# Side-chain swaps in a nanobody against phosphomevalonate dehydratase

The target was the small subunit of phosphomevalonate dehydratase from Methanococcoides burtonii.

Target sequence: MVTIKIECRTIARGVAEGEVLLSEDALSFLGNVDPKTGVVVDPGHAIYGECIRDKILVFPHGKGSTVGSYVIYQLKKNNVSPAAMINIDSEPIVAVGAIISDIPLVDRLDKDPFTIFKNGDRVKVDSTSGFVELMDR

Starting nanobody, numbered sequentially along the chain: QVQLQESGGGLVQAGGSLRLSCAASGSISSLIAMGWYRQAPGKEREFVAAIFRDGGTIYRDSVKGRFTISRDNAKNTVYLQMNSLKPEDTAVYYCAAFQFTPRGAIIYWGQGTQVTVSS

Computed backbone of the complex, before any changes:
Amino acid sequence: MVTIKIECRTIARGVAEGEVLLSEDALSFLGNVDPKTGVVVDPGHAIYGECIRDKILVFPHGKGSTVGSYVIYQLKKNNVSPAAMINIDSEPIVAVGAIISDIPLVDRLDKDPFTIFKNGDRVKVDSTSGFVELMDR
Amino acid sequence: QVQLQESGGGLVQAGGSLRLSCAASGSISSLIAMGWYRQAPGKEREFVAAIFRDGGTIYRDSVKGRFTISRDNAKNTVYLQMNSLKPEDTAVYYCAAFQFTPRGAIIYWGQGTQVTVSS
């Protein structure tokens, strides 16, 4: 059995494992996500109707105001947050939200996550050690 | 590269107020947020409040409405006004500064200031 291990930059420490949900669109947590359910509620968004709860959520970066950090915190409080997040390049709003919510966050993976991952892949995010591991299926 | 100086802790009776201060110096232009954590004996350090460079604020639910974080940009200082204090607010309060660099996120910590709320 061979697993693929990808180096990355640590943004918010922690370890989590779960199924990948890929969003090619940036996320505005205030505008795109319902903090009570974890469902993406913006009909124009690439992952509209998907629930982010317990996913390894992959998106290029966040967008919007600092209220987005509060929404990430509310998602955690409501037990509907991602298990971990992977960005191409994180921005301050998501970074602080992940840190204060204890949600692992990494970015700048050595391989493009949108080319190596598919929806439903099992991935371990070890942000503390700086690796993401694609589990063999 | 960022130094944090806390002040304002002490002993206060339940229902009372305290104001914590945290002055930042050094490489502060890249700070994206500052805030406060606290640690009670035998417990993990927990988030209390933060204020972003643009003035946005976040509070732990248990302190919302009682605590107010604010910033004096001229002094590079953040304040935590703590009203209606309860014995469960007793902890060492740590100032935190969040820096975002090409190497990732860095959190700087102050030395901590003791807040004790007697019943």

All structures and binding effects described here were computed, and none was measured.

## Variant 1

The first variant was Gly56Ser/Thr101Asp/Gly104Trp/Ile107Val. In the starting binder, Gly56 grazed target Thr66, Thr101 made a backbone hydrogen bond with target Arg9, Gly104 skimmed target Arg9 through Ile11, and Ile107 rested on target Ile99.

Predicted affinity worsened sharply, and the starting design remained the current lead. No reliable pose emerged, so the contacts could not identify a culprit.

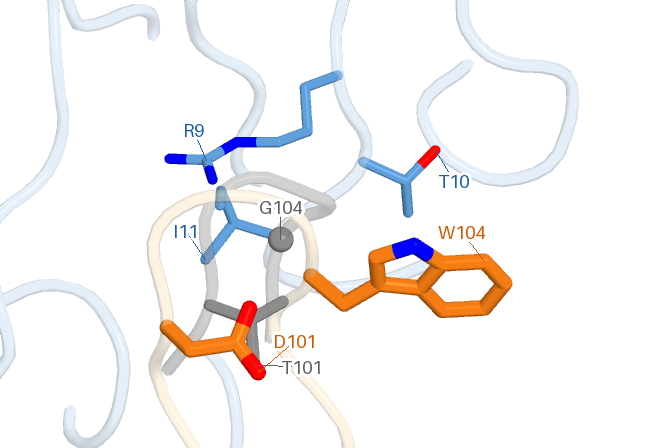
Thr101Asp and Gly104Trp near target Arg9, Thr10 and Ile11, with old side chains gray, new ones orange and target residues blue. Dashes in these pictures mark polar contacts in a single prediction; the text goes by what most predictions agree on, which may be fewer bonds.

## Variant 2

Phe100Trp/Gly104Arg/Ala105Ile altered CDR3, where Phe100 lay against target Ile11, Ser90, Glu91, Pro92 and Ala95. Binder Gly104 skimmed the target's Arg9 strand, and Ala105 met its Ile11.

The computed effect on binding was about nil, and the current lead stayed. Trp100 kept all its partners but Ile11, Ile105 moved to target Ile99, and binder Asp54 gained a hydrogen bond to target Thr66. Losses elsewhere, including binder Thr101's backbone bond, may have offset the gains.

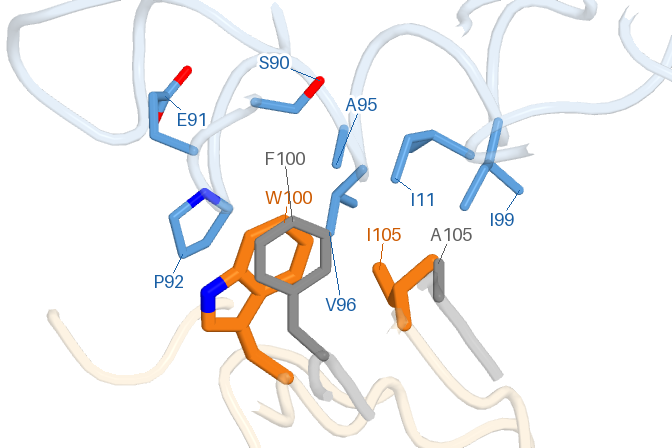
Phe100Trp and Ala105Ile beside target Ile11, Pro92, Ala95 and Ile99.

## Variant 3

Next came Phe52Ile/Ile58Tyr/Pro102Arg. Phe52 had covered target Thr66, Ser69 and Val96, Ile58 had met target Ser69, Tyr70 and Ile100, and Pro102 had made backbone hydrogen bonds with target Arg9 and Arg108.

Affinity was predicted to decrease steeply, and the binder could not be placed with confidence. Shrinking one CDR2 side chain while enlarging another may have spoiled the fit against the target's helices.

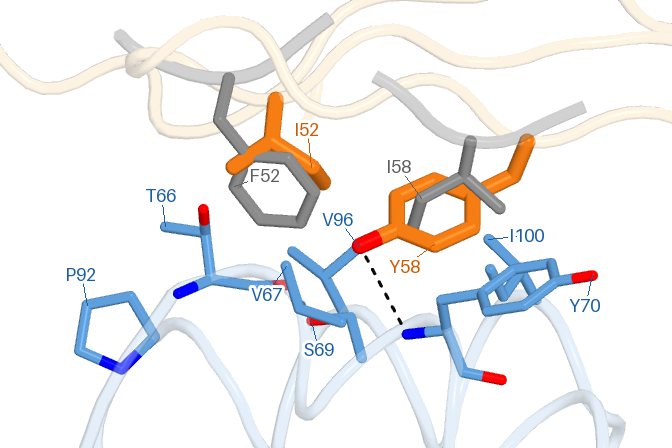
Ile58Tyr and Phe52Ile beside target Thr66, Ser69, Tyr70, Val96 and Ile100.

## Variant 4

Phe100Trp/Pro102Arg/Gly104Arg/Ala105Ile repeated variant 2 and also replaced the proline bonded to target Arg9 and Arg108.

Expected binding was on par with that of the current lead, which was retained. Arg102 preserved both backbone bonds, which probably explains why proline was dispensable here. Ile105 bridged target Ile11 and Ile99.

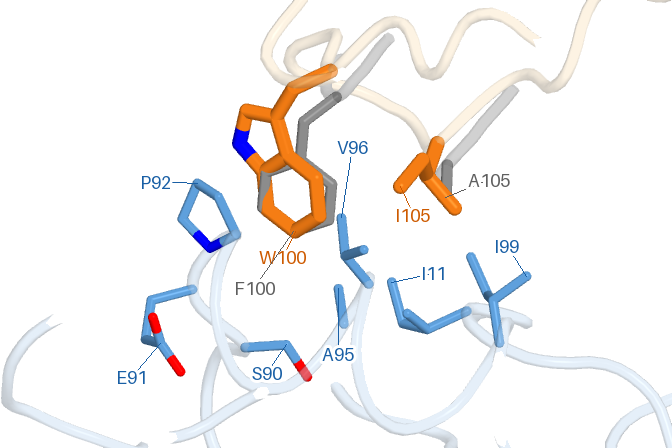
Phe100Trp and Ala105Ile with target Ile11, Glu91, Pro92 and Ile99.

## Variant 5

Ile32Trp/Asp54Gln/Ile58Trp/Pro102Asp involved all three CDRs. Ile32 had sat on target Pro92 and Val96, and Asp54 had grazed target Thr66. Ile58 lay against the target's helices, with Pro102 bonded to its Arg9 and Arg108.

The prediction was much looser binding. Asp102 gained a salt bridge to target Arg108 and Trp58 reached target Tyr73, but Trp32 lost Val96 and Gln54 made no lasting contact. The tryptophans may have been too bulky to seat well.

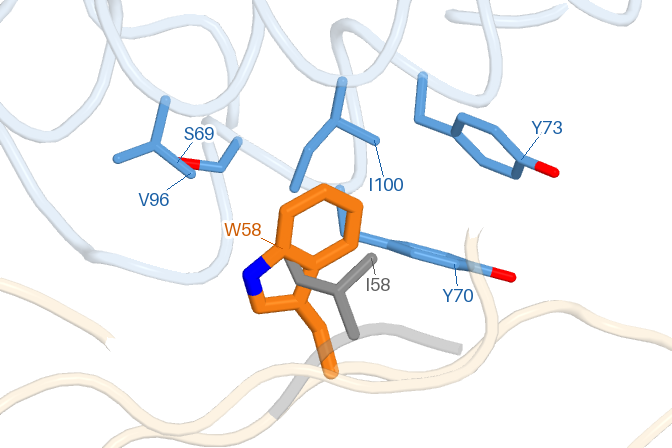
Ile58Trp against target Ser69, Tyr70, Tyr73 and Ile100.

## Variant 6

Ile32Thr/Arg103Gly/Gly104Arg/Ala105Ile replaced the isoleucine on target Pro92 and Val96, two residues brushing target Arg9, and the alanine on target Ile11.

Binding was expected to fall. Ile105 met target Arg9 and Ile11, but Thr32 lost Val96, and Gly103 and Arg104 came away from the target. A polar threonine plausibly suited that hydrophobic patch poorly, though it was not tested alone.

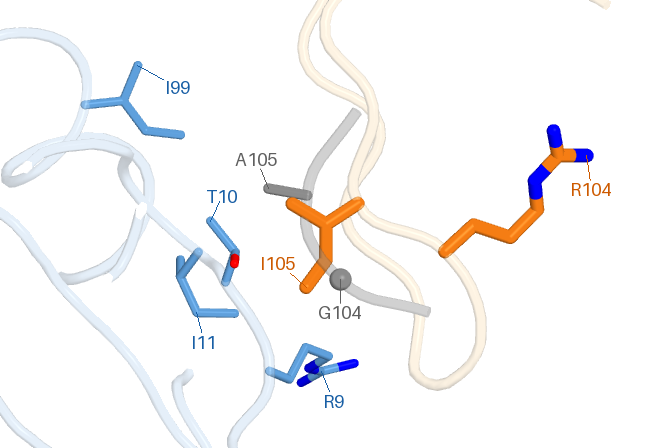
Ala105Ile and Gly104Arg near target Arg9, Thr10, Ile11 and Ile99.

## Variant 7

Phe100Trp/Pro102Arg/Arg103Gly/Gly104Arg changed the ring on target Pro92 and three loop residues alongside target Arg9.

Modelled affinity worsened greatly. Trp100 kept the ring's contacts and Gly103 bonded to Arg9, but Arg102 lost both backbone bonds and CDR2 shed some packing. Relative to variant 4, this pointed to Arg103Gly, the absence of Ile105, or both.

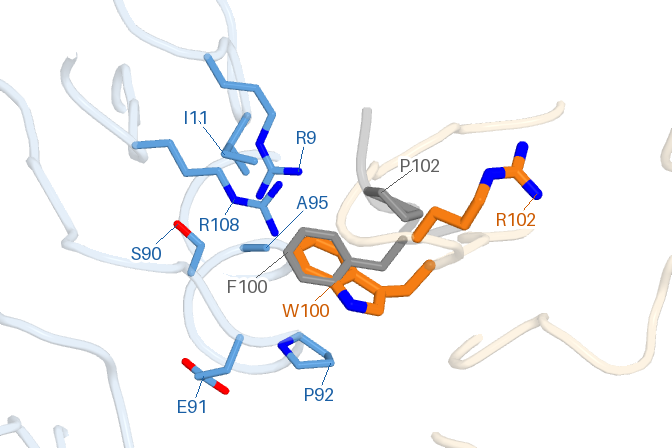
Phe100Trp and Pro102Arg with target Arg9, Ile11, Pro92 and Arg108.

## Variant 8

In Arg53Thr/Phe100Trp/Pro102Gly/Ile107Val, only Arg53 had lacked a regular partner. Phe100 had covered the patch around target Pro92, Pro102 had bonded to target Arg9 and Arg108, and Ile107 had touched target Ile99.

The predicted effect on binding was favorable, and this became the current lead. Trp100 and Val107 kept their predecessors' partners, Gly102 bonded only to Arg9, and Thr53 stayed clear. With no contacts added, the interface offered no obvious explanation.

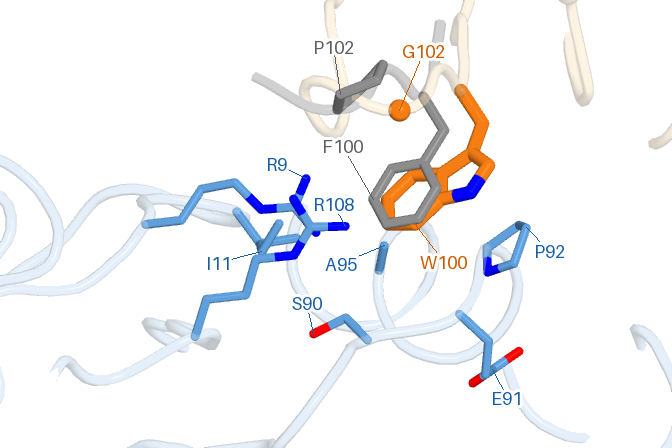
Phe100Trp and Pro102Gly with target Arg9, Ile11, Pro92 and Arg108.

## Variant 9

Ile32Val/Gly102Arg/Arg103Gly/Gly104Arg shortened the side chain on target Pro92 and Val96 and rearranged the loop where Gly102 bonded to target Arg9 and the next two residues grazed it.

A large decrease in affinity was predicted. Val32 lost Val96, the backbone bond shifted to Gly103, and binder Phe47, Phe98 and Trp100 each lost a contact. The loop matched variant 7's, suggesting that this arrangement fitted poorly.

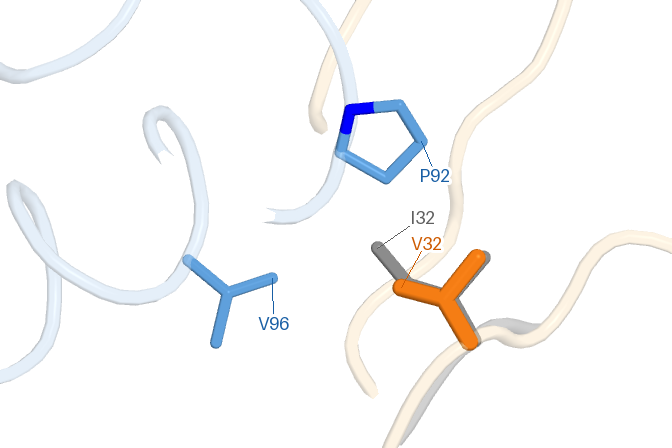
Ile32Val beside target Pro92 and Val96.

## Variant 10

Gly56Asn/Arg103Gly/Ala105Ile changed three residues in glancing contact: Gly56 with target Thr66, Arg103 with target Arg9, and Ala105 with target Ile11 and Ile99.

Expected binding was stronger than the current lead's, so all three swaps were carried forward. Asn56 hydrogen-bonded to Thr66, and Ile105 nestled among target Ile11, Ala95 and Ile99. Either could have helped, as could removing a positive charge near Arg9.

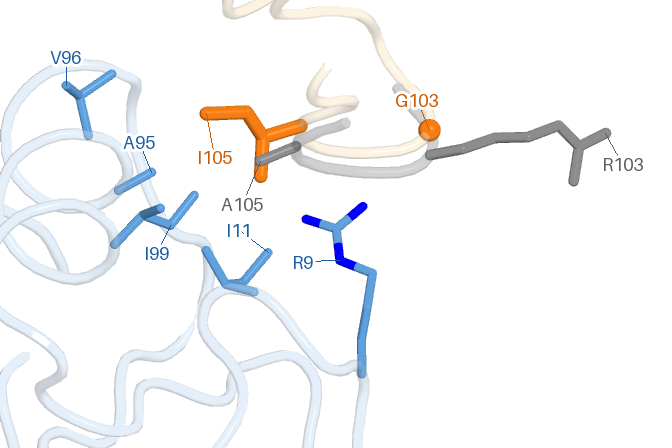
Ala105Ile and Arg103Gly near target Arg9, Ile11, Ala95 and Ile99.

## Variant 11

Thr53Ser/Asn56Gly/Gly104Arg/Ile105Ala removed the asparagine on target Thr66 and the isoleucine on target Ile11, Ala95 and Ile99. Thr53 had no regular partner, and Gly104 had brushed target Arg9.

Computed binding was far looser. Gly56, Arg104 and Ala105 made only faint contacts, and binder Asp54 also let go of Thr66. Losing polar and hydrophobic anchors together was the likely cost.

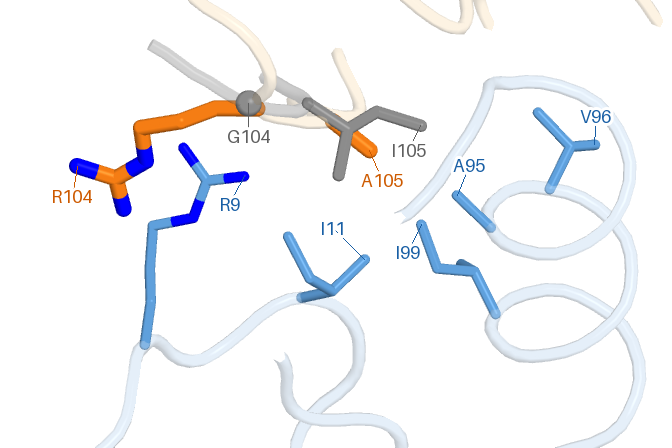
Ile105Ala and Gly104Arg near target Arg9, Ile11, Ala95 and Ile99.

## Variant 12

Asp54Asn/Ile58Met/Trp100Val/Gly102His followed. Asp54 had bonded to target Thr66 and Gly102 to target Arg9. Ile58 had lain on target Ser69, Tyr70 and Tyr73, and Trp100 on the target's Pro92 patch.

Binding was predicted to fall heavily, with no dependable pose. Valine probably could not cover the same surface as an aromatic ring, although the other swaps may have contributed.

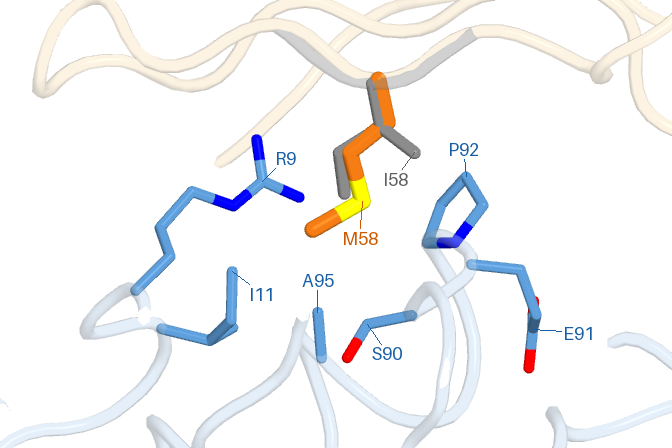
Ile58Met, with the old binder overlaid on the new pose, and target Arg9, Ile11 and Pro92.

## Variant 13

In Ile28Leu/Ile32Val/Gly104Arg, Ile28 had made no lasting contact, Ile32 had rested on target Pro92 and Val96, and Gly104 had grazed target Arg9.

Predicted affinity was roughly maintained, and the current lead stood. Val32 loosened its hold, while binder Phe98 gained target Ile100 and binder Ile105 gained target Val96. Arg104 lay against Arg9, where charge repulsion may have cancelled the extra packing.

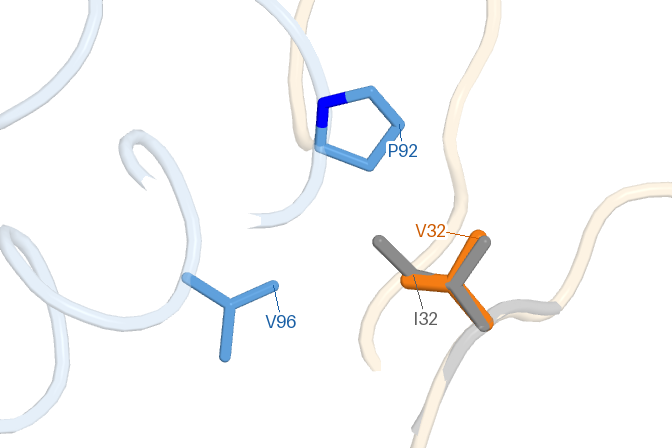
Ile32Val with target Pro92 and Val96.

## Variant 14

Ile28Leu/Ile32Val/Gln99Leu/Gly104Arg repeated those swaps and added one at binder Gln99, which had no stable target contact.

The computed effect on binding was slightly favorable, making this the current lead. Contacts resembled variant 13's, although Val32 now sat on target Pro92. The comparison tied the small gain to Gln99Leu. Since Leu99 stayed off the target, it perhaps acted by shaping CDR3.

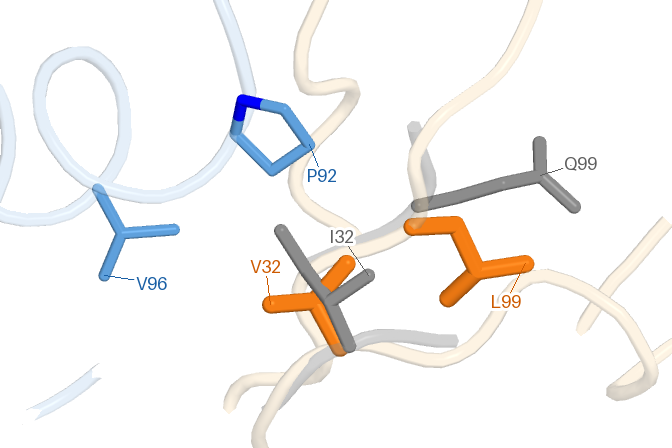
Ile32Val and Gln99Leu with target Pro92 and Val96.

## Variant 15

Val32Leu/Ile58Leu/Trp100Val/Arg104Tyr changed four packing residues: Val32 on target Pro92, Ile58 on target Ser69, Tyr70 and Tyr73, Trp100 on target Glu91 and Pro92, and Arg104 on target Arg9.

Affinity was expected to decrease sharply, and no convincing pose formed. As in variant 12, binder Ile58 and Trp100 were replaced together, so their contributions could not be separated.

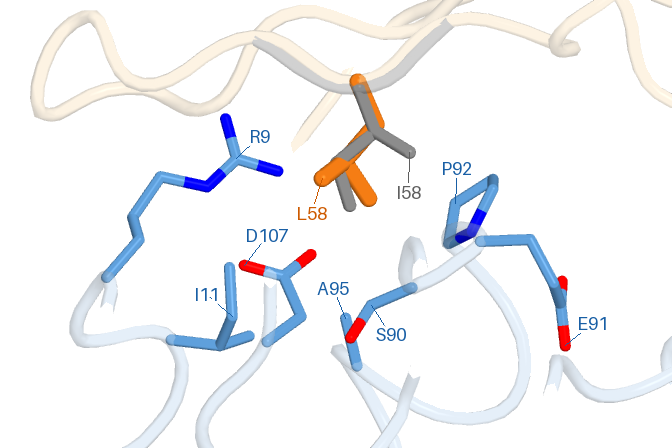
Ile58Leu, with the old binder overlaid on the new pose, and target Arg9, Ile11, Pro92 and Asp107.

## Variant 16

Trp100Phe/Gly102Pro/Gly103Arg/Arg104Tyr restored three starting residues and added a tyrosine. Trp100 had covered target Glu91 and Pro92, while both glycines made backbone bonds with target Arg9 and Arg104 leaned on it.

Modelled binding was far weaker than the current lead's. Phe100 and Pro102 recovered their original contacts, but Arg103 and Tyr104 only brushed Arg9, and binder Asp54, Ile58 and Ile105 each lost a packing contact. The stiffer loop may have shifted the binder's seating.

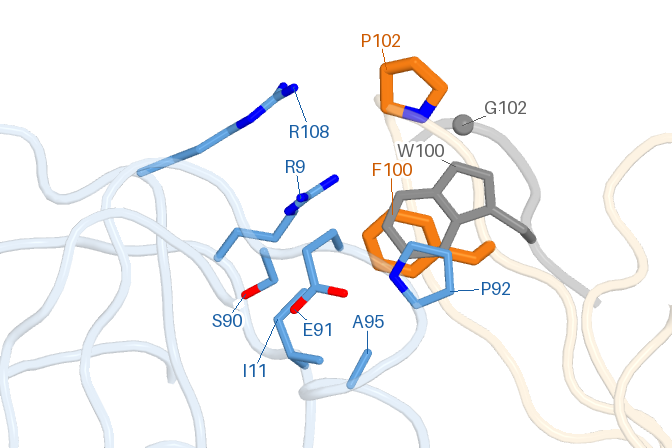
Trp100Phe and Gly102Pro with target Arg9, Glu91, Pro92 and Arg108.

## Variant 17

Phe52Gln/Asp54Thr/Gly103Tyr/Ile105Phe replaced the ring on target Thr66, Ser69 and Val96, the hydrogen-bond partners of target Thr66 and Arg9, and the isoleucine on target Ala95, Val96 and Ile99.

Predicted binding fell steeply, and the pose was too uncertain to interpret. Losing CDR2's ring or crowding CDR3 with two new ones could each have been responsible.

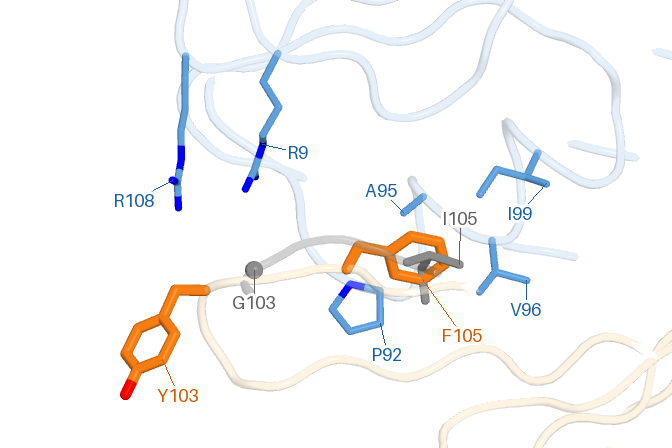
Ile105Phe and Gly103Tyr near target Arg9, Ala95, Val96 and Ile99.

## What this target wants from a binder

Variant 14 was the best overall, with a confidently modelled interface and far better predicted binding than the start. It carried Ile28Leu/Ile32Val/Arg53Thr/Gly56Asn/Gln99Leu/Phe100Trp/Pro102Gly/Arg103Gly/Gly104Arg/Ala105Ile/Ile107Val.

Final sequence: QVQLQESGGGLVQAGGSLRLSCAASGSLSSLVAMGWYRQAPGKEREFVAAIFTDGNTIYRDSVKGRFTISRDNAKNTVYLQMNSLKPEDTAVYYCAAFLWTGGRIIVYWGQGTQVTVSS

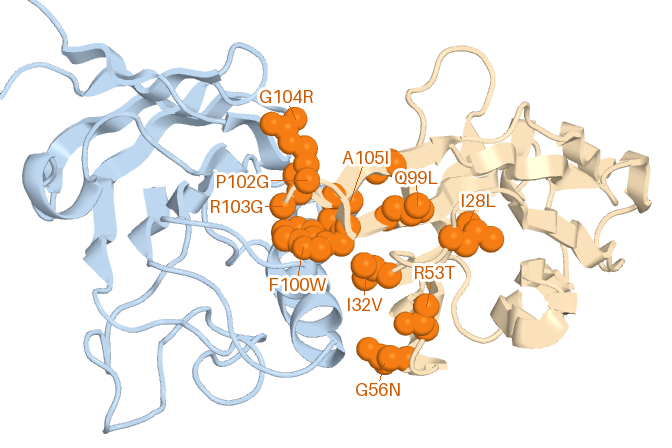
The final complex, with the target pale blue, the binder pale orange and side chains that differ from the start as orange spheres.

The predictions favored hydrophobic cover for the target helix from Pro92 to Ile100: an aromatic at binder position 100, phenylalanines at 47 and 98, isoleucine at 105, and valine or isoleucine at 32 and 107. Along the target's Thr66 to Lys77 stretch, they favored binder Phe52 and Ile58 for packing, Asp54 and Asn56 for hydrogen bonds to Thr66, and Asp61 for a salt bridge to Lys77. Target Arg9 was held by backbone bonds from glycines at binder 102 and 103, with Arg104 tolerated alongside.

They argued against replacing binder Phe52, Asp54 or Ile58, shrinking position 100 to valine, or adding aromatics at 103 to 105. Every such variant was predicted to bind far more weakly, although each carried other swaps that may share the blame.